Fitting a minibinder to the loops of an RNA methyltransferase

A site built largely from loops poses an awkward chemical problem. Charged side chains, exposed backbone and small nonpolar patches lie close together, and a binder has to make up for the water it displaces from each polar group. Here the target is an RNA methyltransferase from an unclassified member of the Anaerolineaceae, possibly just one domain of it, and the binder is a 76-residue miniprotein.

The target sequence is: MEFVSDPLDFKGSTGIIARPKREMVVILDNLRSAYNVGAIFRTADGAGINKLFLCGITPTPGNGMGLEKTALGAEDHVPWEYHPNALKLLEQRQSEGLQLIALERTAASIPIFDFCPERSDQRVLALVIGNEKAGVDPGIIDLCEHVLAIPMMGGKGSLNVGVAFGIAAYWLSFV

The starting binder is: DDDDDREELERIVRRVRYFLQRYNRDDDDDDDDEDDEEFLRQYIKNQLVGGDSDDFRRYVIRRLENDPDYQAFRRR

Predicted starting complex, target first:
Amino acid sequence: MEFVSDPLDFKGSTGIIARPKREMVVILDNLRSAYNVGAIFRTADGAGINKLFLCGITPTPGNGMGLEKTALGAEDHVPWEYHPNALKLLEQRQSEGLQLIALERTAASIPIFDFCPERSDQRVLALVIGNEKAGVDPGIIDLCEHVLAIPMMGGKGSLNVGVAFGIAAYWLSFV
Amino acid sequence: DDDDDREELERIVRRVRYFLQRYNRDDDDDDDDEDDEEFLRQYIKNQLVGGDSDDFRRYVIRRLENDPDYQAFRRR
């Protein structure tokens, strides 16, 4: 049995082996809960998400909604901007060559763990997260190259949106 | 402008109806005690692409007023 005999061969010693594989942005399509948005900020910071688009009714930092209680300063590290309509934002940016992906359970969804973005694909991956109850706007779904769902093995039909984001963000950032 | 505006408003009506249909079916209501009426008003306003015409908003509400999902949402 051989251990790692050269510290430089251990991938955590000289190169950051768990670096994100691609640039990612995230669109928050009408999230309602400041608690969830704050958690998403913290998770986005951890996953190396390059920017958040806070759209529609989505709470924003500094609006007195208490988002900072769960973001714990991450809102100062993760770039973000507000846009009143996520669908219009994405329609206006179609020419930018984004790989647009929604996290949503539909008849056309594939299991997220069966999806691996091509390593040669250098496009920014744009992940859309929808309202806690209503999900992602169907017009946005129609623009998406892929629609992914987290498999649900138990009696619940969905996860908390912050938890679902964490699973999707880390999977898509590192796979 | 006139026919284009009506088509856009009807598209918005359909999106709001779809949103309500899904929103009302979610029985896993574990974190919401917020004012649903203000939420819906703001949602509709945002669908109007940053425009804030009371006439457009009233049109959308009129188109929805007899929709079962809208009425169910209002009763919550």
């Amino acid at each position: 049995m051989e251990f790692v005999s050269d510290p430089l061969d251990f991938k955590g010693s000289t190169g950051i082996i768990a670096r994100p594989k691609r640039e990612m942005v995230v669109i928050l399509d009408n999230l309602r809960s400041a608690y969830n948005v704050g958690a998403i900020f913290r998770t986005a910071d951890g996953a190396g998400i390059n920017k958040l688009f806070l759209c529609g009714i989505t709470p924003t930092p500094g609006n007195g909604m208490g988002l900072e209680k769960t973001a714990l300063g991450a809102e100062d590290h993760v770039p973000w901007e507000y846009h009143p309509n996520a669908l219009k934002l994405l329609e206006q940016r179609q020419s930018e060559g984004l790989q647009l992906i929604a996290l949503e359970r539909t008849a056309a969804s594939i299991p997220i763990f069966d999806f691996c973005p091509e390593r040669s694909d250098q496009r920014v991956l744009a992940l859309v997260i929808g309202n806690e109850k209503a999900g992602v706007d169907p017009g946005i779904i129609d623009l998406c190259e892929h629609v992914l769902a987290i498999p649900m093995m138990g009696g619940k039909g969905s996860l908390n949106v912050g938890v679902a984001f964490g699973i999707a963000a880390y999977w898509l950032s590192f796979v | 402008d006139d026919d284009d505006d009506r088509e856009e408003l009807e598209r918005i009506v359909r999106r709001v109806r779809y949103f309500l249909q899904r929103y009302n079916r979610d029985d896993d209501d574990d974190d919401d005690d917020e004012d649903d009426e203000e939420f819906l008003r703001q949602y509709i306003k945002n669908q109007l692409v940053g425009g804030d015409s009371d006439d457009f908003r009233r049109y959308v509400i009129r188109r929805l007023e007899n929709d079962p999902d809208y009425q169910a949402f209002r009763r919550r």

All structures and outcomes here are computed, so any statement about binding reflects a prediction about the interface and has not been measured.

At the outset, the binder's first helix runs past target Lys88, Asp137, Ala134 and Lys133. An acidic loop follows, near target Lys133 and Arg32, and a second helix lies against target Asn30, Gly56 and Ile57. Each mutant is compared with the parent sequence, meaning the best design so far. Replacements are always in the binder.

The first mutant is Tyr18His/Asp27Thr/Asp35Gly. Tyr18, in the first helix, rests against target Pro138. In the loop, Asp27 has no lasting contact and Asp35 only grazes target Arg32. The predicted effect is positive, and all three replacements enter the parent sequence. His18 and Thr27 have no steady partner, while Gly35 stays at the edge of Arg32. Binder Tyr23 gains contact with target Ala134, Glu34 loses its salt bridge to Arg32, and Arg11 no longer sits near the like charge of target Lys88. Removing two carboxylates may ease repulsion within the acidic loop, but no single replacement can be credited.

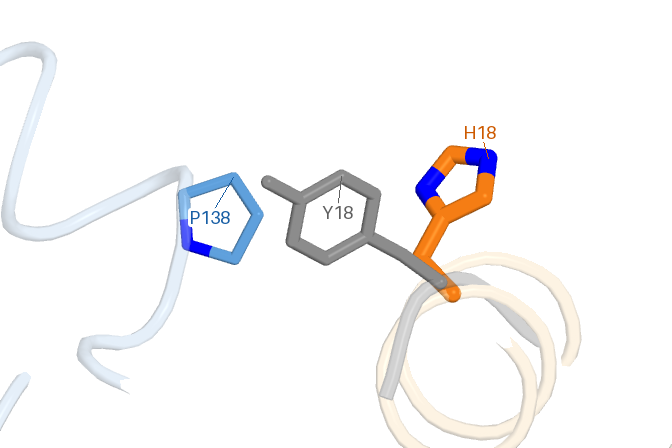
Tyr18His beside target Pro138, with the old side chain in gray, the new one in orange and target residues in blue. Each close-up shows one of several predicted models, with close polar atoms joined by dashes; the description keeps to bonds found in a majority of the models.

Tyr23Arg changes a first-helix residue that hydrogen-bonds to target Arg32 and lies against Lys133 and Ala134. This mutant ranks worse and is set aside. No reliable bound arrangement is predicted, so its contacts cannot be read. A likely explanation is that tyrosine offers both a flat ring for packing and a hydroxyl for hydrogen bonding, whereas arginine brings a flexible, positive side chain between two positive target residues.

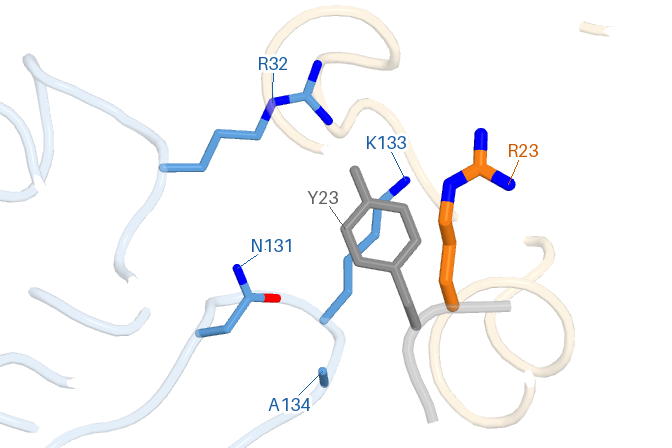
Tyr23Arg, with the mutant laid onto the parent's pose, near target Arg32, Asn131, Lys133 and Ala134.

Asp28Glu lengthens a loop side chain that has no regular partner on the target. Predicted affinity is essentially unchanged, and Asp28 stays. The glutamate just brushes target Lys156. The charge is the same, and so glancing a contact probably adds little.

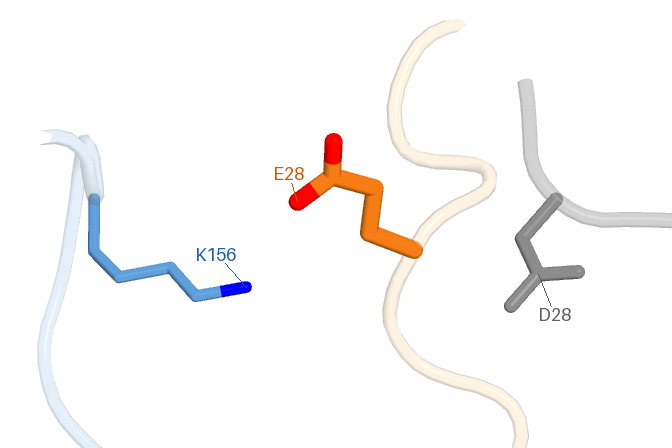
Asp28Glu near target Lys156, with the old binder laid onto the new pose.

In the second helix, Phe39Met replaces a ring that sits against target Ile57. Predicted affinity increases, and Met39 is carried forward. The methionine keeps the Ile57 contact, while elsewhere binder Arg22 loses its salt bridge to target Glu104. The contacts show no obvious gain, but a flexible nonpolar chain may fit around the branched isoleucine more easily than a rigid ring does.

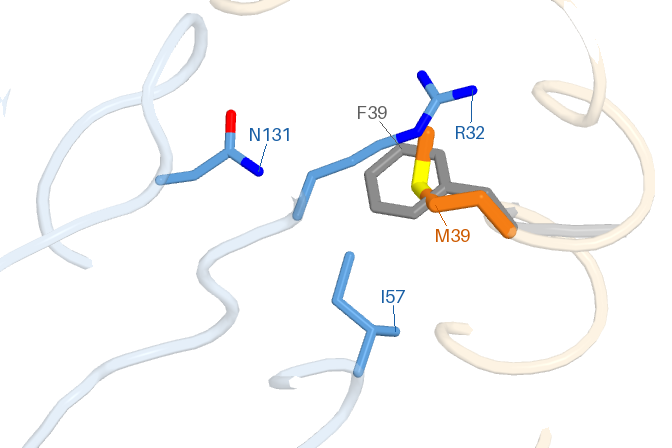
Phe39Met with target Arg32, Ile57 and Asn131.

Arg22Lys/Glu34Gln/Asn46Tyr touches all three binding segments. Arg22 hydrogen-bonds to the backbone of target Ala134 and packs against that residue and Pro138. Glu34 makes a backbone hydrogen bond with target Arg32, and Asn46, in the second helix, lies over target Gly56 and Pro84. The predicted effect is negative, so the parent sequence stands. Lys22 keeps the Ala134 contacts and pairs with Glu104 but leaves Pro138, which His18 now touches. Gln34 has no steady contact. Tyr46 adds packing on Ile57 and a backbone hydrogen bond with target Asn85, while binder Gln42 loses its contact with Ile57. The bulky ring may crowd its neighbor, though any of the three replacements could be responsible.

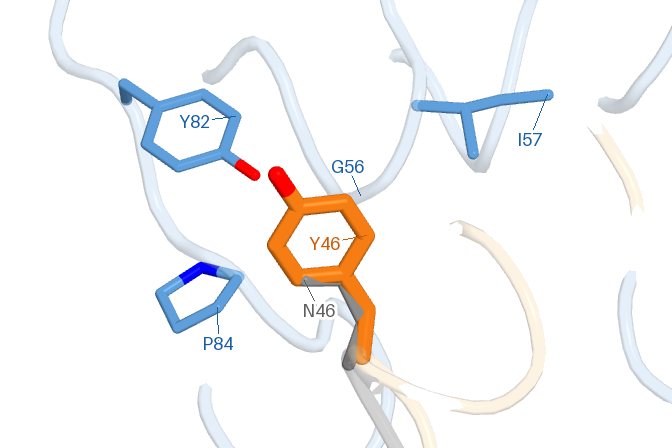
Asn46Tyr with target Gly56, Ile57, Tyr82 and Pro84.

At the end of the first helix, Asp26Asn removes the charge from a residue lying against target Lys133. The ranking hardly moves, and the replacement is not kept. Asn26 rests on the lysine just as the aspartate does, which suggests that this contact does not depend on a negative charge.

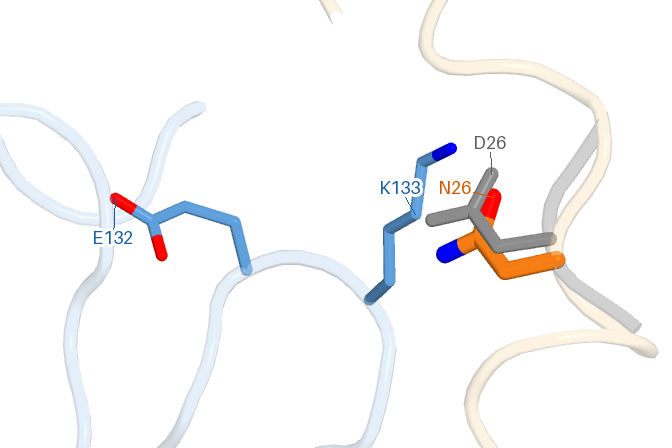
Asp26Asn beside target Glu132 and Lys133.

Asp31Glu alters another loop residue without a steady target contact. The predicted effect is neutral, leaving Asp31 in place. Glu31 finds no partner either, so the extra methylene appears to make little difference.

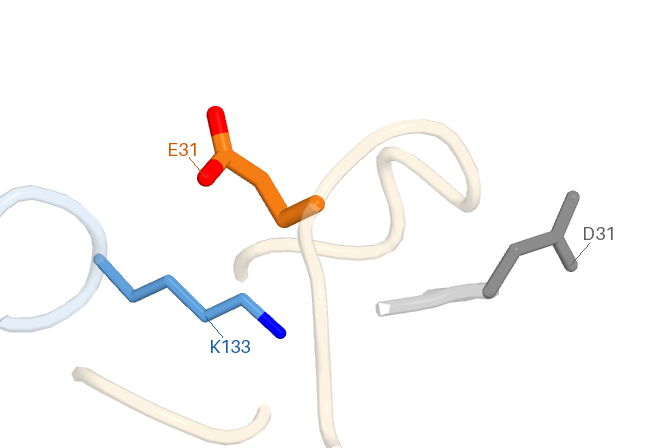
Asp31Glu near target Lys133, with the old binder laid onto the new pose.

Asp33Leu puts a nonpolar side chain where the loop forms a salt bridge with target Lys133. The mutant ranks about level with the parent sequence and is not adopted. Leu33 packs against the lysine, and binder Arg22 gains a hydrogen bond to the backbone of target Val136. Lysine has a hydrocarbon stem as well as a charged tip, so packing may make up for the lost ion pair.

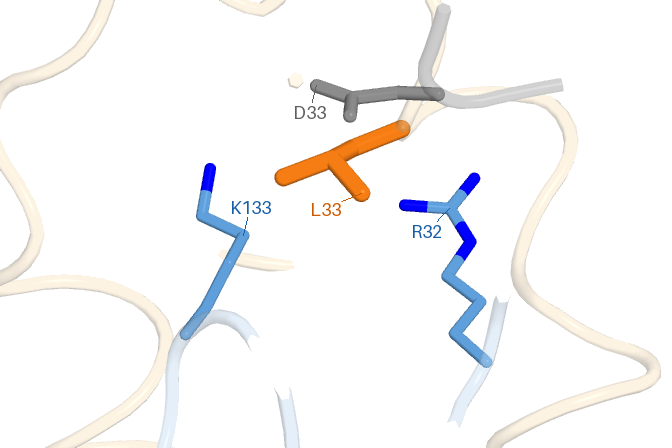
Asp33Leu with target Arg32 and Lys133.

Phe19Arg/Tyr23Gln exchanges two aromatic residues on the same face of the first helix. Phe19 lies against target Asn131 and Ala134, and Tyr23 hydrogen-bonds to Arg32 while packing on Lys133. Predicted affinity decreases sharply, and both rings are retained. The mutant cannot be placed on the target with confidence. Flexible polar chains probably fail to supply the broad packing surface of the rings. This agrees with Tyr23Arg, although the separate importance of Phe19 is untested.

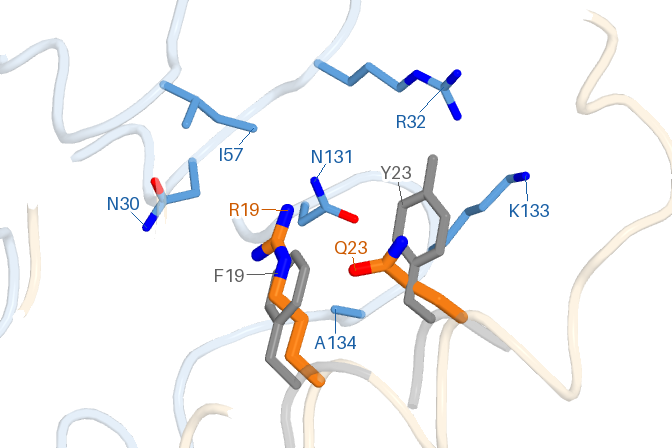
Phe19Arg/Tyr23Gln with target Asn30, Arg32, Ile57, Asn131, Lys133 and Ala134.

Glu37Gly removes a side chain near the start of the second helix that makes no consistent contact with the target. The mutant ranks better and becomes the parent sequence. Gly37 has no contact either, but the first helix engages differently: Glu8 forms a salt bridge with target Lys88, Arg15 packs on target Leu87 and Asp137, and Arg22 leaves Pro138. The benefit seems indirect, perhaps because less charge or a freer backbone lets the helices settle.

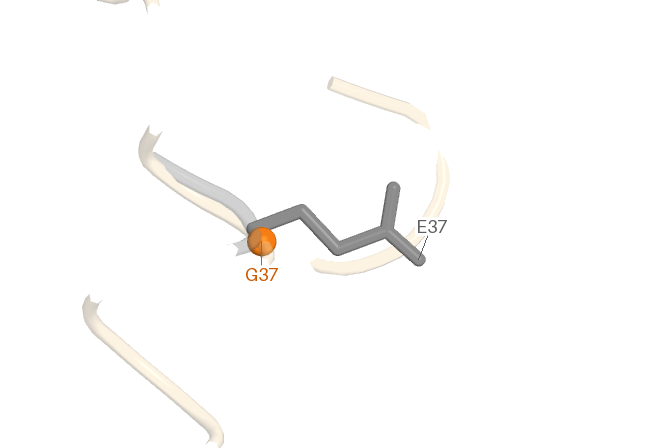
Glu37Gly, with no target residue close enough to be drawn.

Asp26Asn/Asp29Pro revisits the residue lying against target Lys133 and also changes a loop aspartate that currently has no steady partner. Here predicted affinity increases, and both replacements are kept. Asn26 retains its packing and adds a hydrogen bond to the Lys133 backbone, while Pro29 makes no lasting contact. Proline may restrict the loop in a way that positions the amide, which can donate a hydrogen bond as a carboxylate cannot. Since Asp26Asn alone is neutral in an earlier parent, the gain may depend on the proline, the pairing or the Gly37 background.

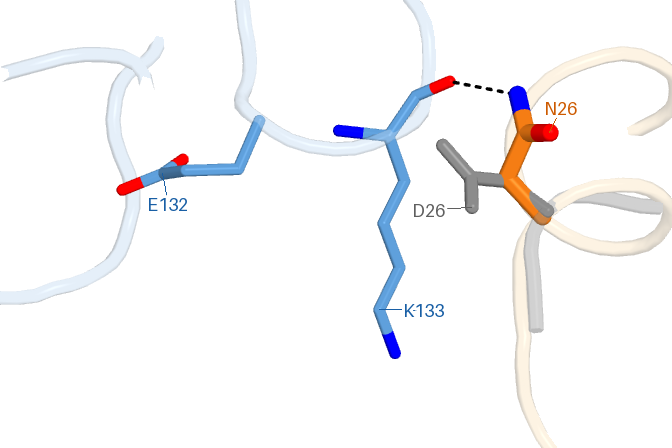
Asp26Asn with target Glu132 and Lys133.

Gly35Tyr places a large ring at a loop position that only skims target Arg32. The predicted effect is strongly negative, and glycine stays. Tyr35 makes no closer contact with the arginine. Meanwhile binder Arg15 loses its packing on Leu87, and binder Arg76 comes near the like charge of Lys133. Glycine is also part of the favorable first mutant, so this spot just before the second helix may need its small size or backbone freedom.

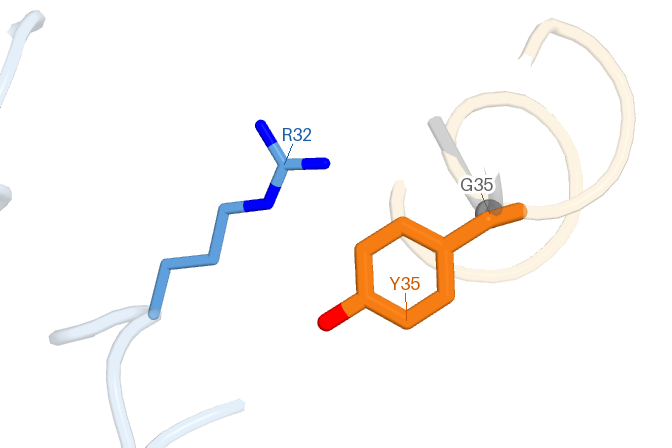
Gly35Tyr beside target Arg32.

Glu34Asn/Asp36Glu/Asn46Gln makes three modest-looking changes. Glu34 has a backbone hydrogen bond with target Arg32, and Asp36, opening the second helix, forms a salt bridge with that arginine. Asn46 covers Gly56 and Pro84 and makes a backbone hydrogen bond with Asn85. This mutant ranks far worse and is dropped. Asn34 preserves the backbone bond, and Gln46 keeps the old contacts while adding a hydrogen bond to target Tyr82. Glu36, however, merely brushes Arg32 and Lys133. The lost salt bridge is a plausible cause, since ion pairs depend on reach as well as charge, but this replacement is not tested alone.

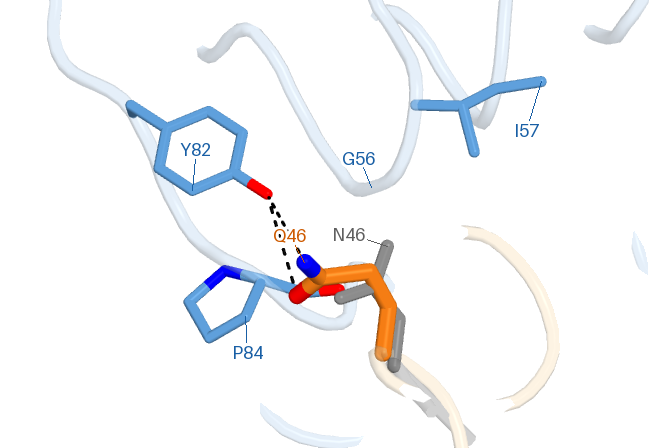
Asn46Gln with target Gly56, Ile57, Tyr82 and Pro84.

Met39Glu/Tyr43Gln changes two residues a turn apart in the second helix. Met39 packs against target Arg32 and Ile57, and Tyr43 against target Asn30. There is a large decrease in predicted affinity, and the parent sequence is unchanged. No dependable pose emerges. Glutamate might seem a good partner for Arg32, but it would also put a charge against nonpolar Ile57, which both phenylalanine and methionine can cover. Losing the Tyr43 ring may contribute as well.

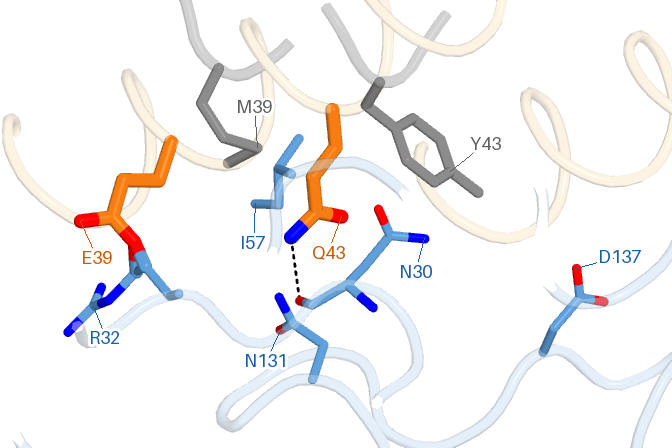
Met39Glu/Tyr43Gln with target Asn30, Arg32, Ile57, Asn131 and Asp137.

Phe73Ile lies in the binder's fourth helix, where the phenylalanine has no steady contact with the target. The predicted effect is positive, and the replacement is kept. Ile73 does not engage the target either, so the contacts leave this result unexplained. A change in the binder's own packing is one possibility.

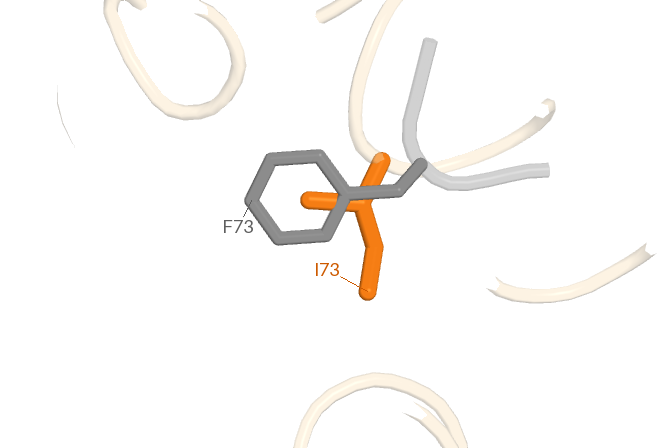
Phe73Ile, with no target residue near enough to be drawn.

The best design overall carries Tyr18His/Asp26Asn/Asp27Thr/Asp29Pro/Asp35Gly/Glu37Gly/Phe39Met/Phe73Ile. It ranks far better than the starting binder, and its interface is predicted with confidence.

Its sequence is: DDDDDREELERIVRRVRHFLQRYNRNTDPDDDDEGDGEMLRQYIKNQLVGGDSDDFRRYVIRRLENDPDYQAIRRR

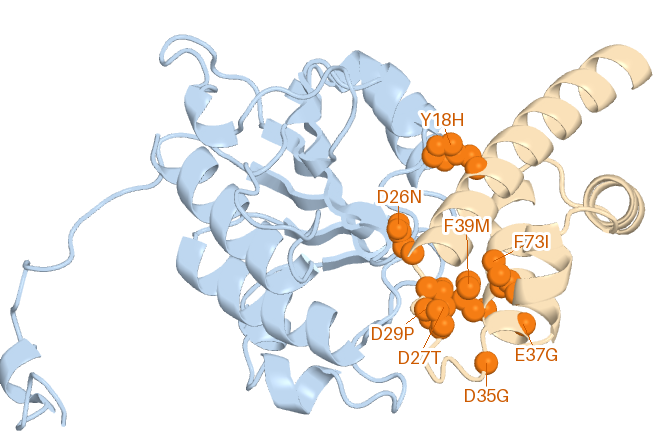
The whole final complex, with the target in pale blue, the binder in pale orange and side chains that differ from the start as orange spheres.

For this target, the predictions favor two helices that supply packing surfaces flanked by polar contacts. In the first, they favor aromatic rings at binder positions 19 and 23, against target Asn131, Ala134, Lys133 and Arg32, with the most direct evidence for Tyr23. Around these, the best model pairs binder Glu8 with target Lys88, Arg15 with Asp137 and Arg22 with Glu104, while Asn26 hydrogen-bonds to the Lys133 backbone. In the second helix, the favored set is a short carboxylate at 36 for target Arg32, a flexible nonpolar residue at 39 for Ile57, tyrosine at 43 for Asn30 and asparagine at 46 over Gly56 and Pro84. Apart from Met39, support for these comes from contacts and combined replacements.

Between the helices, the predictions favor fewer acidic residues, with proline at 29 and glycine at 35 and 37, although Asp31 and Asp33 still pair with target Lys133 in the best model. They weigh against a positive charge at 23, a bulky ring at 35, and swapping the pairs of packing residues on either helix for flexible polar ones.